# Mutating an antibody Fv against a DUF493 protein

The starting design is an antibody Fv set against a DUF493 domain-containing protein from Bacteroidota.

Target: METDTTEERLTRLLENQQWPLRYMFKFIVPNRDGNVDKVNQLMPSNGKLSYKHTPNLQYVSITCVAQMHSAEEIVGITSRVVAIPGAMAL

Starting design: VH: QVQLQESGGGLVQPRGSLKLSCAASGFTFSKYSMNWVRQAPGKGLEWVARIENKADNYATYYADSVRDRFTISRDDSQSMLYLQMNNLKTEDTGIYYCVRVMGGQLFDYWGQGTTLTVSS VL: DIQLTQSPSSLAVSAGEKVTMNCKSSQNLSDEDGDSNYLAWYRQKPGQSPKLLIYWAKIRKSGVPDRFTGSGSGTDFTLTISSVQAEDLAVYYCKQSVDLPTFGGGTKLEIK

Structure prediction before any mutation:
Amino acid sequence: METDTTEERLTRLLENQQWPLRYMFKFIVPNRDGNVDKVNQLMPSNGKLSYKHTPNLQYVSITCVAQMHSAEEIVGITSRVVAIPGAMAL
Amino acid sequence: QVQLQESGGGLVQPRGSLKLSCAASGFTFSKYSMNWVRQAPGKGLEWVARIENKADNYATYYADSVRDRFTISRDDSQSMLYLQMNNLKTEDTGIYYCVRVMGGQLFDYWGQGTTLTVSS
Amino acid sequence: DIQLTQSPSSLAVSAGEKVTMNCKSSQNLSDEDGDSNYLAWYRQKPGQSPKLLIYWAKIRKSGVPDRFTGSGSGTDFTLTISSVQAEDLAVYYCKQSVDLPTFGGGTKLEIK
């Protein structure tokens, strides 16, 4: 299986979508080095954010549901978040 | 680095008008919701107004205490936030802070404030 | 409108002591699932503008020391400072963001 970048996979997934659409971002980050702050600052301003965390607060998952207007917007946000060390897109 | 710098405060008589400005730098201003928060002398914090970014059609919201007297506005090309204040009352006296919002409606950066005094 | 009631209104402690202050909301600040709580804590040192300390009830803002801990859910929230330092002299405010924002009245912390 050839390894696709996150950008390539998202582009294919979004290829035939009608815009605007309601998209759910979901990320997990280690709760250190201001990572939760970094994710929150990258989310669309019109997004509804929610979160969960491990009982010991070592990891935080962040969900953002937002109206998105292009595949480029989604891919751009996702690529910037996954560049954070330890971040995972779900 | 994010900077927010308020200006335009001063001494005004009751029923007067004044316009506050906030110059923003160090971030992409047009992507952020912006707010004004005030603090009367020796008192707590009171949210005043919010303006959303272009994606939310620049929607505005006001506290009941200032509705119909204050107008929040922004100029994204100059990275400026404004508060036009009309029909001022002595209870409007206080420090006015320009505030940036990050995701989750969190006030993550505050300016140093500018002081409005409404006194006869 | 959502009212936030902070207690105590003021307190004084010695450096090194543990401090607990409370914020009670007139309405539930959690989402429908009960997992997210939209309550934040701000600190305002004398002569300074407020700073965000804790958001989502429990998440420390970048740069905030580990001695600051947020806890609670629903309508009852607590800010704890495990070992108070002289620089912690400030007024502490809670704020909700379920609706248009409102602040609590503040808790003034003094160091003996």

Residues labelled HC or LC belong to the antibody's heavy or light chain, each numbered sequentially, and unlabelled residues are the target's. All structures and binding changes come from computation, not laboratory measurement.

The light chain lies across a target strand (Leu49 to Lys52) and a helix bearing Val36, Asp37 and Asn40. HC Met102 also touches that helix, while HC Asp56 meets Asn46 in a loop. Each mutant is built on the parent, the best design so far, and compared with it.

## HC Gly104Val and LC Ser36Phe

Q: HC Gly104 grazes Leu49. LC Ser36 rests against Ser50 and Tyr51, hydrogen-bonding to the latter's backbone. What happens when both grow?

A: The mutant comes out far behind in the prediction, with no reliable pose. Crowding at either position is a possible cause.

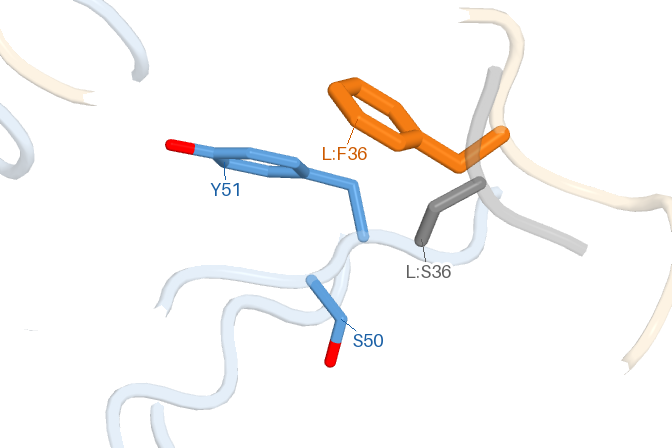
LC Ser36Phe beside Ser50 and Tyr51, with the old side chain gray, the new one orange and target residues blue. Here and below, any dashes link polar atoms that lie close in one sampled model; the text counts only contacts that most of the models share.

## LC Ser36Tyr and LC Lys61Tyr

Q: LC Ser36 binds the strand, and LC Lys61 forms a salt bridge with Asp37. How do two tyrosines compare?

A: The prediction puts them far behind, again without a trustworthy pose. Bulk against the strand, loss of the charge pair, or both could be responsible.

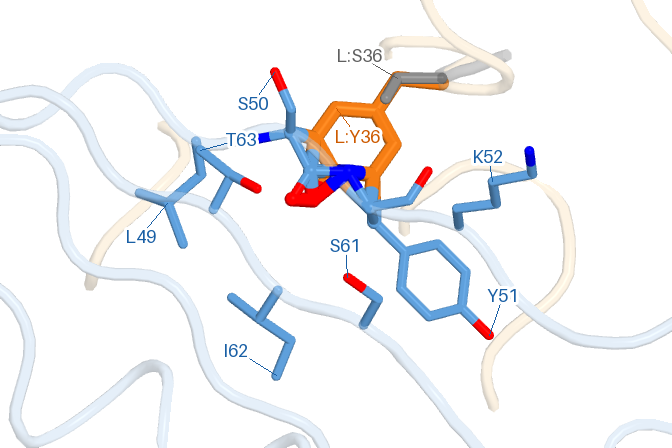
LC Ser36Tyr near Ser50, Tyr51 and Lys52.

## HC Gly103Ala and LC Ser36Ala

Q: HC Gly103 brushes Asn40 and Leu49, and LC Ser36 hydrogen-bonds to Tyr51. What does alanine do at both sites?

A: This pair comes out ahead in the prediction and becomes the parent. HC Ala103 nestles against Met43 and Leu49. LC Ala36 touches Tyr51 without the hydrogen bond, while LC Asp35 gains bonds to the Tyr51 and His53 backbones. Better nonpolar packing or closer strand pairing may explain the gain.

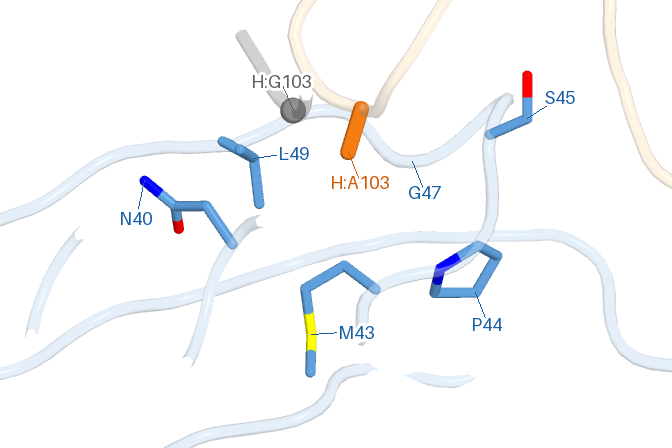
HC Gly103Ala near Asn40, Met43 and Leu49.

## HC Met102Leu and LC Asp31Leu

Q: HC Met102 lies against Asn40, and LC Asp31 skims Ser50. How do leucines fare?

A: They finish far behind in the prediction. HC Leu102 leaves Asn40, LC Leu31 finds no lasting contact, and HC Ala103 loses Met43. Branched leucine may fit less well than flexible methionine, though either mutation could be at fault.

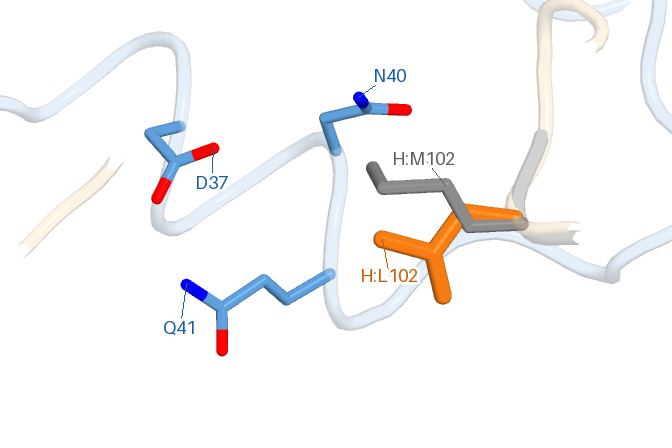
HC Met102Leu near Asp37, Asn40 and Gln41.

## HC Asp56His

Q: HC Asp56 touches and hydrogen-bonds to Asn46. What follows from a histidine here?

A: The mutant falls behind in the prediction. Histidine keeps the contact without the bond, and HC Ala55 loses Gln67. Yet HC Ser33, HC Glu52 and HC Asn53 gain bonds to Asn46, so the contacts offer no clear explanation.

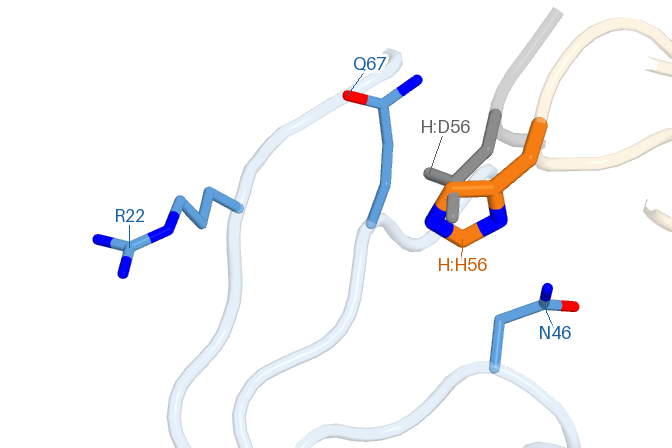
HC Asp56His near Arg22, Asn46 and Gln67.

## LC Asp31Tyr, LC Asp35Asn and LC Arg60Lys

Q: LC Asp35 grips the strand from Tyr51 to His53, while LC Asp31 and LC Arg60 graze Ser50 and Asp37, respectively. What does changing all three do?

A: In the prediction, the trio comes out behind. LC Asn35 keeps the backbone bonds but loses the packing and the His53 side-chain bond. LC Tyr31 holds nothing steadily, and LC Lys60 remains marginal. Removing negative charge near Lys52 may contribute.

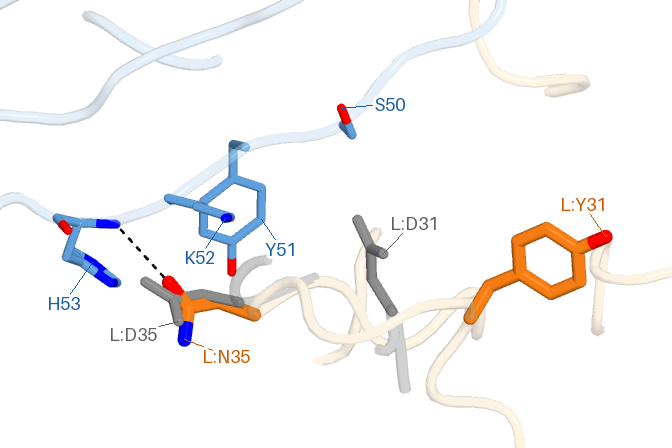
LC Asp35Asn and LC Asp31Tyr along Ser50 to His53.

## LC Trp56Met

Q: LC Trp56 spans Val36, Asn40, Leu49 and Tyr51. How does a slimmer side chain perform?

A: Methionine comes out ahead in the prediction and joins the parent. It touches only Leu49 and Tyr51, but LC Ile59 now reaches Tyr51 too. A flexible nonpolar chain probably lets its neighbours settle better than the rigid ring does.

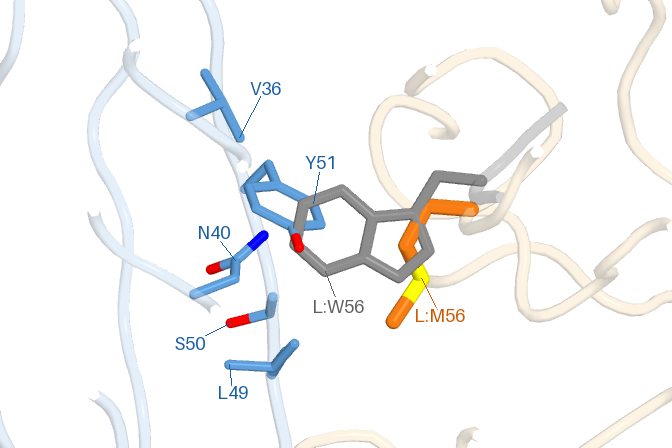
LC Trp56Met among Val36, Asn40, Leu49 and Tyr51.

## HC Ala55Gly, LC Asp33Tyr and LC Tyr55Arg

Q: HC Ala55 touches Gln67, LC Asp33 forms a salt bridge with Lys52, and LC Tyr55 hydrogen-bonds to Asp37 and Asn40. How do their replacements compare?

A: The prediction leaves them far behind. LC Arg55 trades those hydrogen bonds for a salt bridge with Asp37, and the HC Gly55 backbone bonds to His69. LC Tyr33 makes no steady contact. The lost polar links plausibly outweigh the new ones.

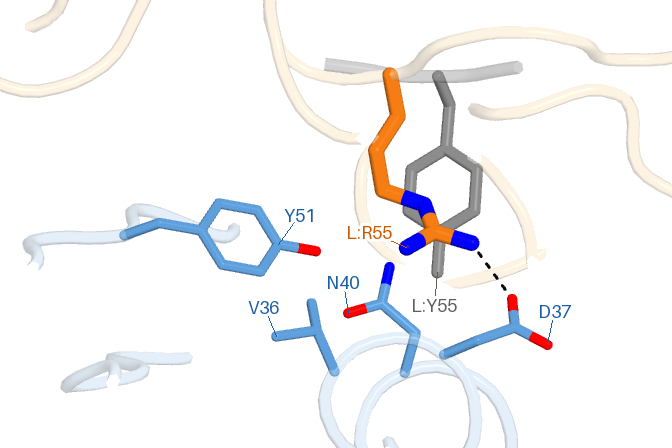
LC Tyr55Arg near Asp37, Asn40 and Tyr51.

## HC Ser33Asn

Q: HC Ser33 bonds to Ser45 through its own backbone. What does asparagine change?

A: The mutant comes out level in the prediction, so the parent stays. Asparagine adds contact with Asn46 and keeps the Ser45 bond, which presumably depends little on the side chain.

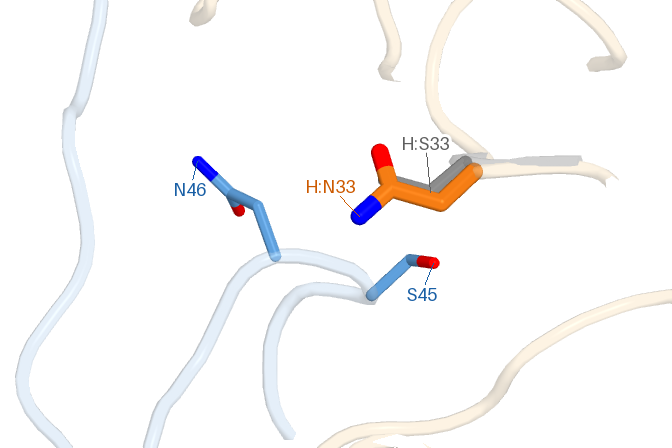
HC Ser33Asn beside Ser45 and Asn46.

## HC Lys31Glu and LC Asp31Tyr

Q: HC Lys31 lightly touches Ser45 and Glu73, and LC Asp31 brushes Ser50 and Tyr51. What is the effect of this pair?

A: It ends up behind in the prediction. LC Tyr31 rests on Lys48 and Ser50, but HC Glu31 brings negative charge close to Glu73. Repulsion is a plausible cause, although the tyrosine could also contribute.

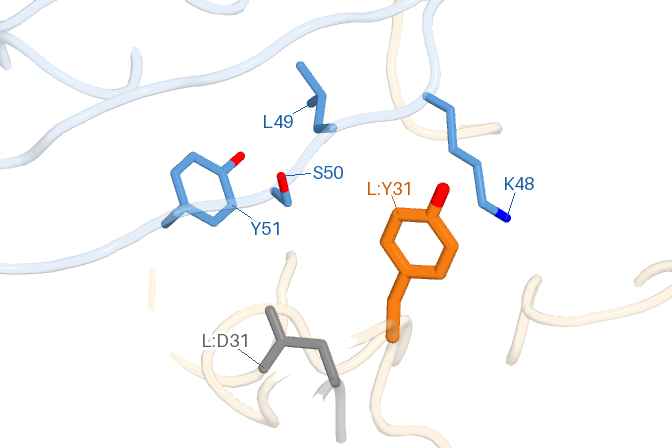
LC Asp31Tyr near Lys48, Ser50 and Tyr51.

## HC Asn53His, HC Met102Phe and LC Ile59Leu

Q: HC Asn53 skims Asn46, HC Met102 meets Asn40, and LC Ile59 touches Val36 and Tyr51. Where does this combination land?

A: It lands far behind in the prediction. HC His53 presses on Asn46 and HC Phe102 keeps Asn40, but LC Leu59 loses Val36. The backbone bonds from HC Ser33 and HC Val101 to Ser45 disappear, suggesting that the larger rings shift the heavy-chain loops.

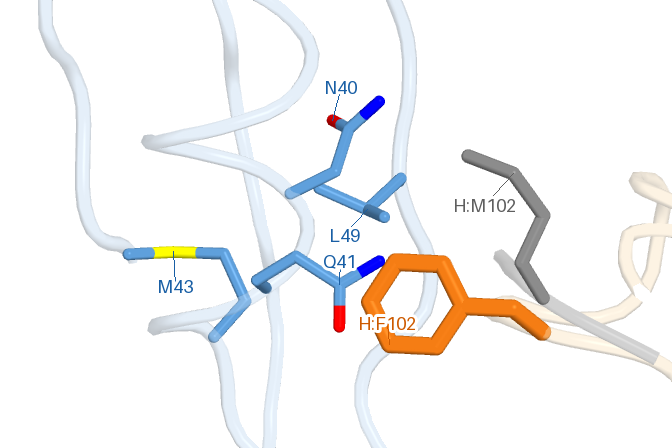
HC Met102Phe near Asn40, Gln41 and Met43, with the old binder overlaid on the new pose.

## HC Lys31Tyr

Q: HC Lys31 only grazes Ser45 and Glu73. How does an uncharged ring do there?

A: The prediction has it about even, and the parent is unchanged. Tyrosine lies against Glu73, so positive charge appears dispensable here.

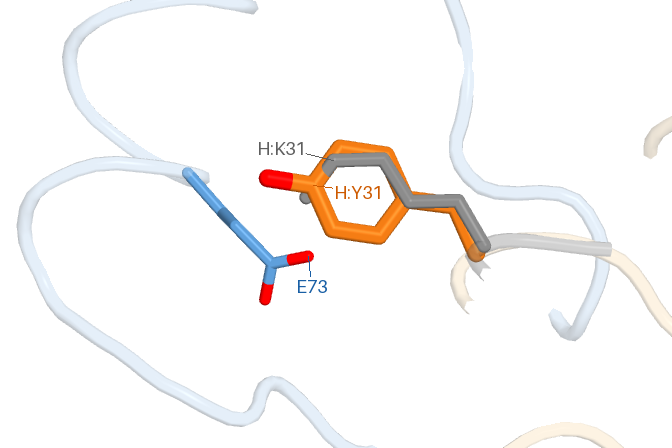
HC Lys31Tyr beside Glu73.

## LC Tyr55Phe

Q: The framework residue LC Tyr55 touches and hydrogen-bonds to Asp37 and Asn40. What happens without its hydroxyl?

A: Phenylalanine comes out behind in the prediction. It retains only the packing against Asp37, and LC Ser62 loses a bond to Gln41. The hydroxyl probably helps anchor this polar face of the helix.

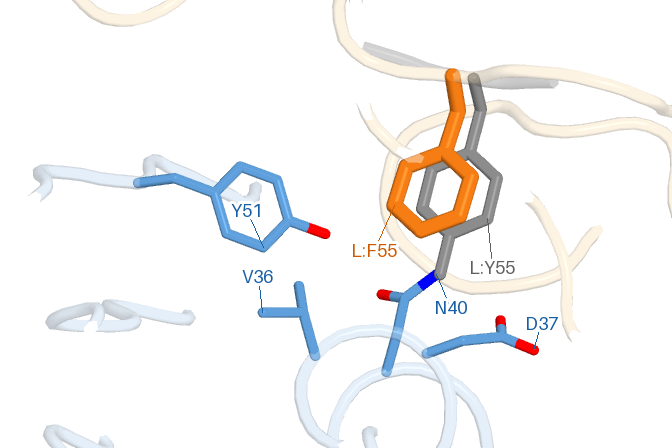
LC Tyr55Phe near Val36, Asp37 and Asn40.

## HC Asp56Gln and LC Tyr38Ser

Q: HC Asp56 bonds to Asn46 and touches Gln67, while LC Tyr38 bonds to the Leu49 backbone. What comes of replacing both?

A: The two designs finish level in the prediction, and the parent stands. HC Gln56 still touches Asn46, but both hydrogen bonds vanish. Neither seems essential, though a new bond from the HC Ala55 backbone to His69 may compensate.

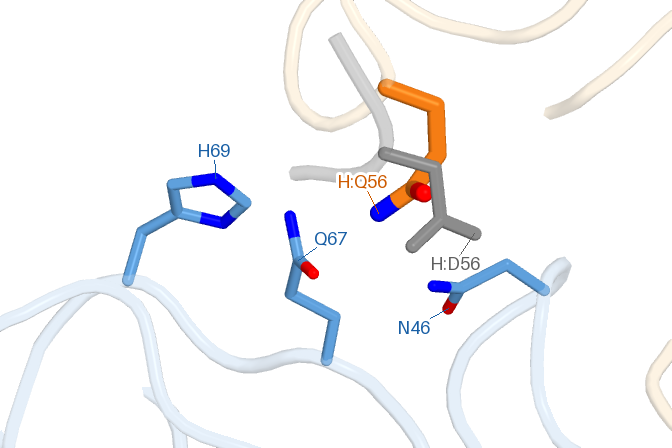
HC Asp56Gln near Asn46, Gln67 and His69.

## HC Ser33Asn, LC Lys58Leu and LC Ser97His

Q: The HC Ser33 backbone bonds to Ser45, whereas LC Lys58 and LC Ser97 have no steady target contact. How does this set perform?

A: The mutant comes out ahead in the prediction, and all three mutations are kept. HC Asn33 preserves the bond, LC Leu58 grazes Tyr51, LC His97 stays out of contact, and LC Ile59 gains Asp37. Since HC Ser33Asn alone is neutral, the light-chain mutations probably contribute, but these small contact changes explain little.

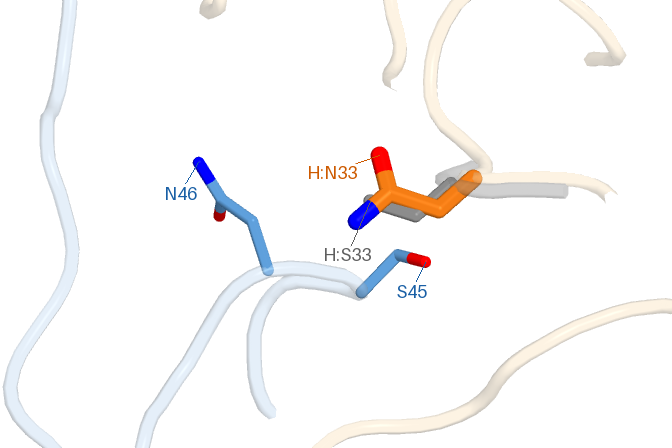
HC Ser33Asn next to Ser45 and Asn46.

## What this target wants

The best design carries HC Ser33Asn, HC Gly103Ala, LC Ser36Ala, LC Trp56Met, LC Lys58Leu and LC Ser97His. It comes out far ahead of the start in the prediction, with a confidently modelled interface.

Final design: VH: QVQLQESGGGLVQPRGSLKLSCAASGFTFSKYNMNWVRQAPGKGLEWVARIENKADNYATYYADSVRDRFTISRDDSQSMLYLQMNNLKTEDTGIYYCVRVMAGQLFDYWGQGTTLTVSS VL: DIQLTQSPSSLAVSAGEKVTMNCKSSQNLSDEDGDANYLAWYRQKPGQSPKLLIYMALIRKSGVPDRFTGSGSGTDFTLTISSVQAEDLAVYYCKQHVDLPTFGGGTKLEIK

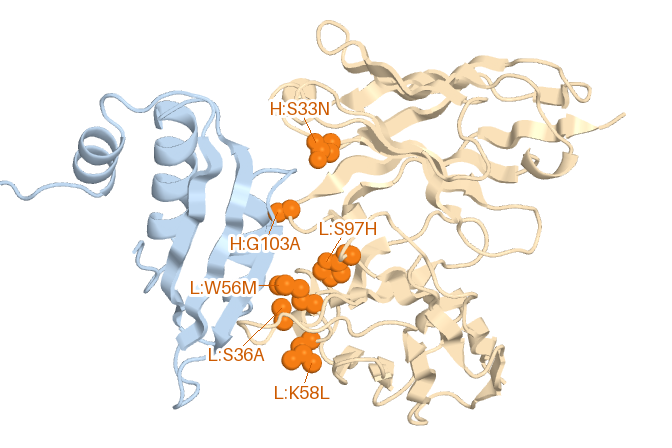
The final complex, with the target pale blue, the binder pale orange and the mutated side chains as orange spheres.

The predictions favor compact or flexible nonpolar side chains around Met43, Leu49 and Tyr51: HC Ala103, LC Ala36, LC Met56 and LC Ile59. On the helix, they favor the hydroxyl of LC Tyr55 at Asp37 and Asn40, with LC Lys61, LC Ser62 and HC Met102 retained alongside. LC Asp35 holds the strand, while the backbones of HC Asn33, HC Val101 and HC Gly104 hold the loop at Ser45 and Gly47.

They disfavor phenylalanine at LC 55 and histidine at HC 56. On weaker evidence, from combined mutations, they also argue against aromatic rings at LC 36, replacing HC Met102, placing an acid near Glu73, and stripping the aspartates from the light-chain loop that faces Lys52.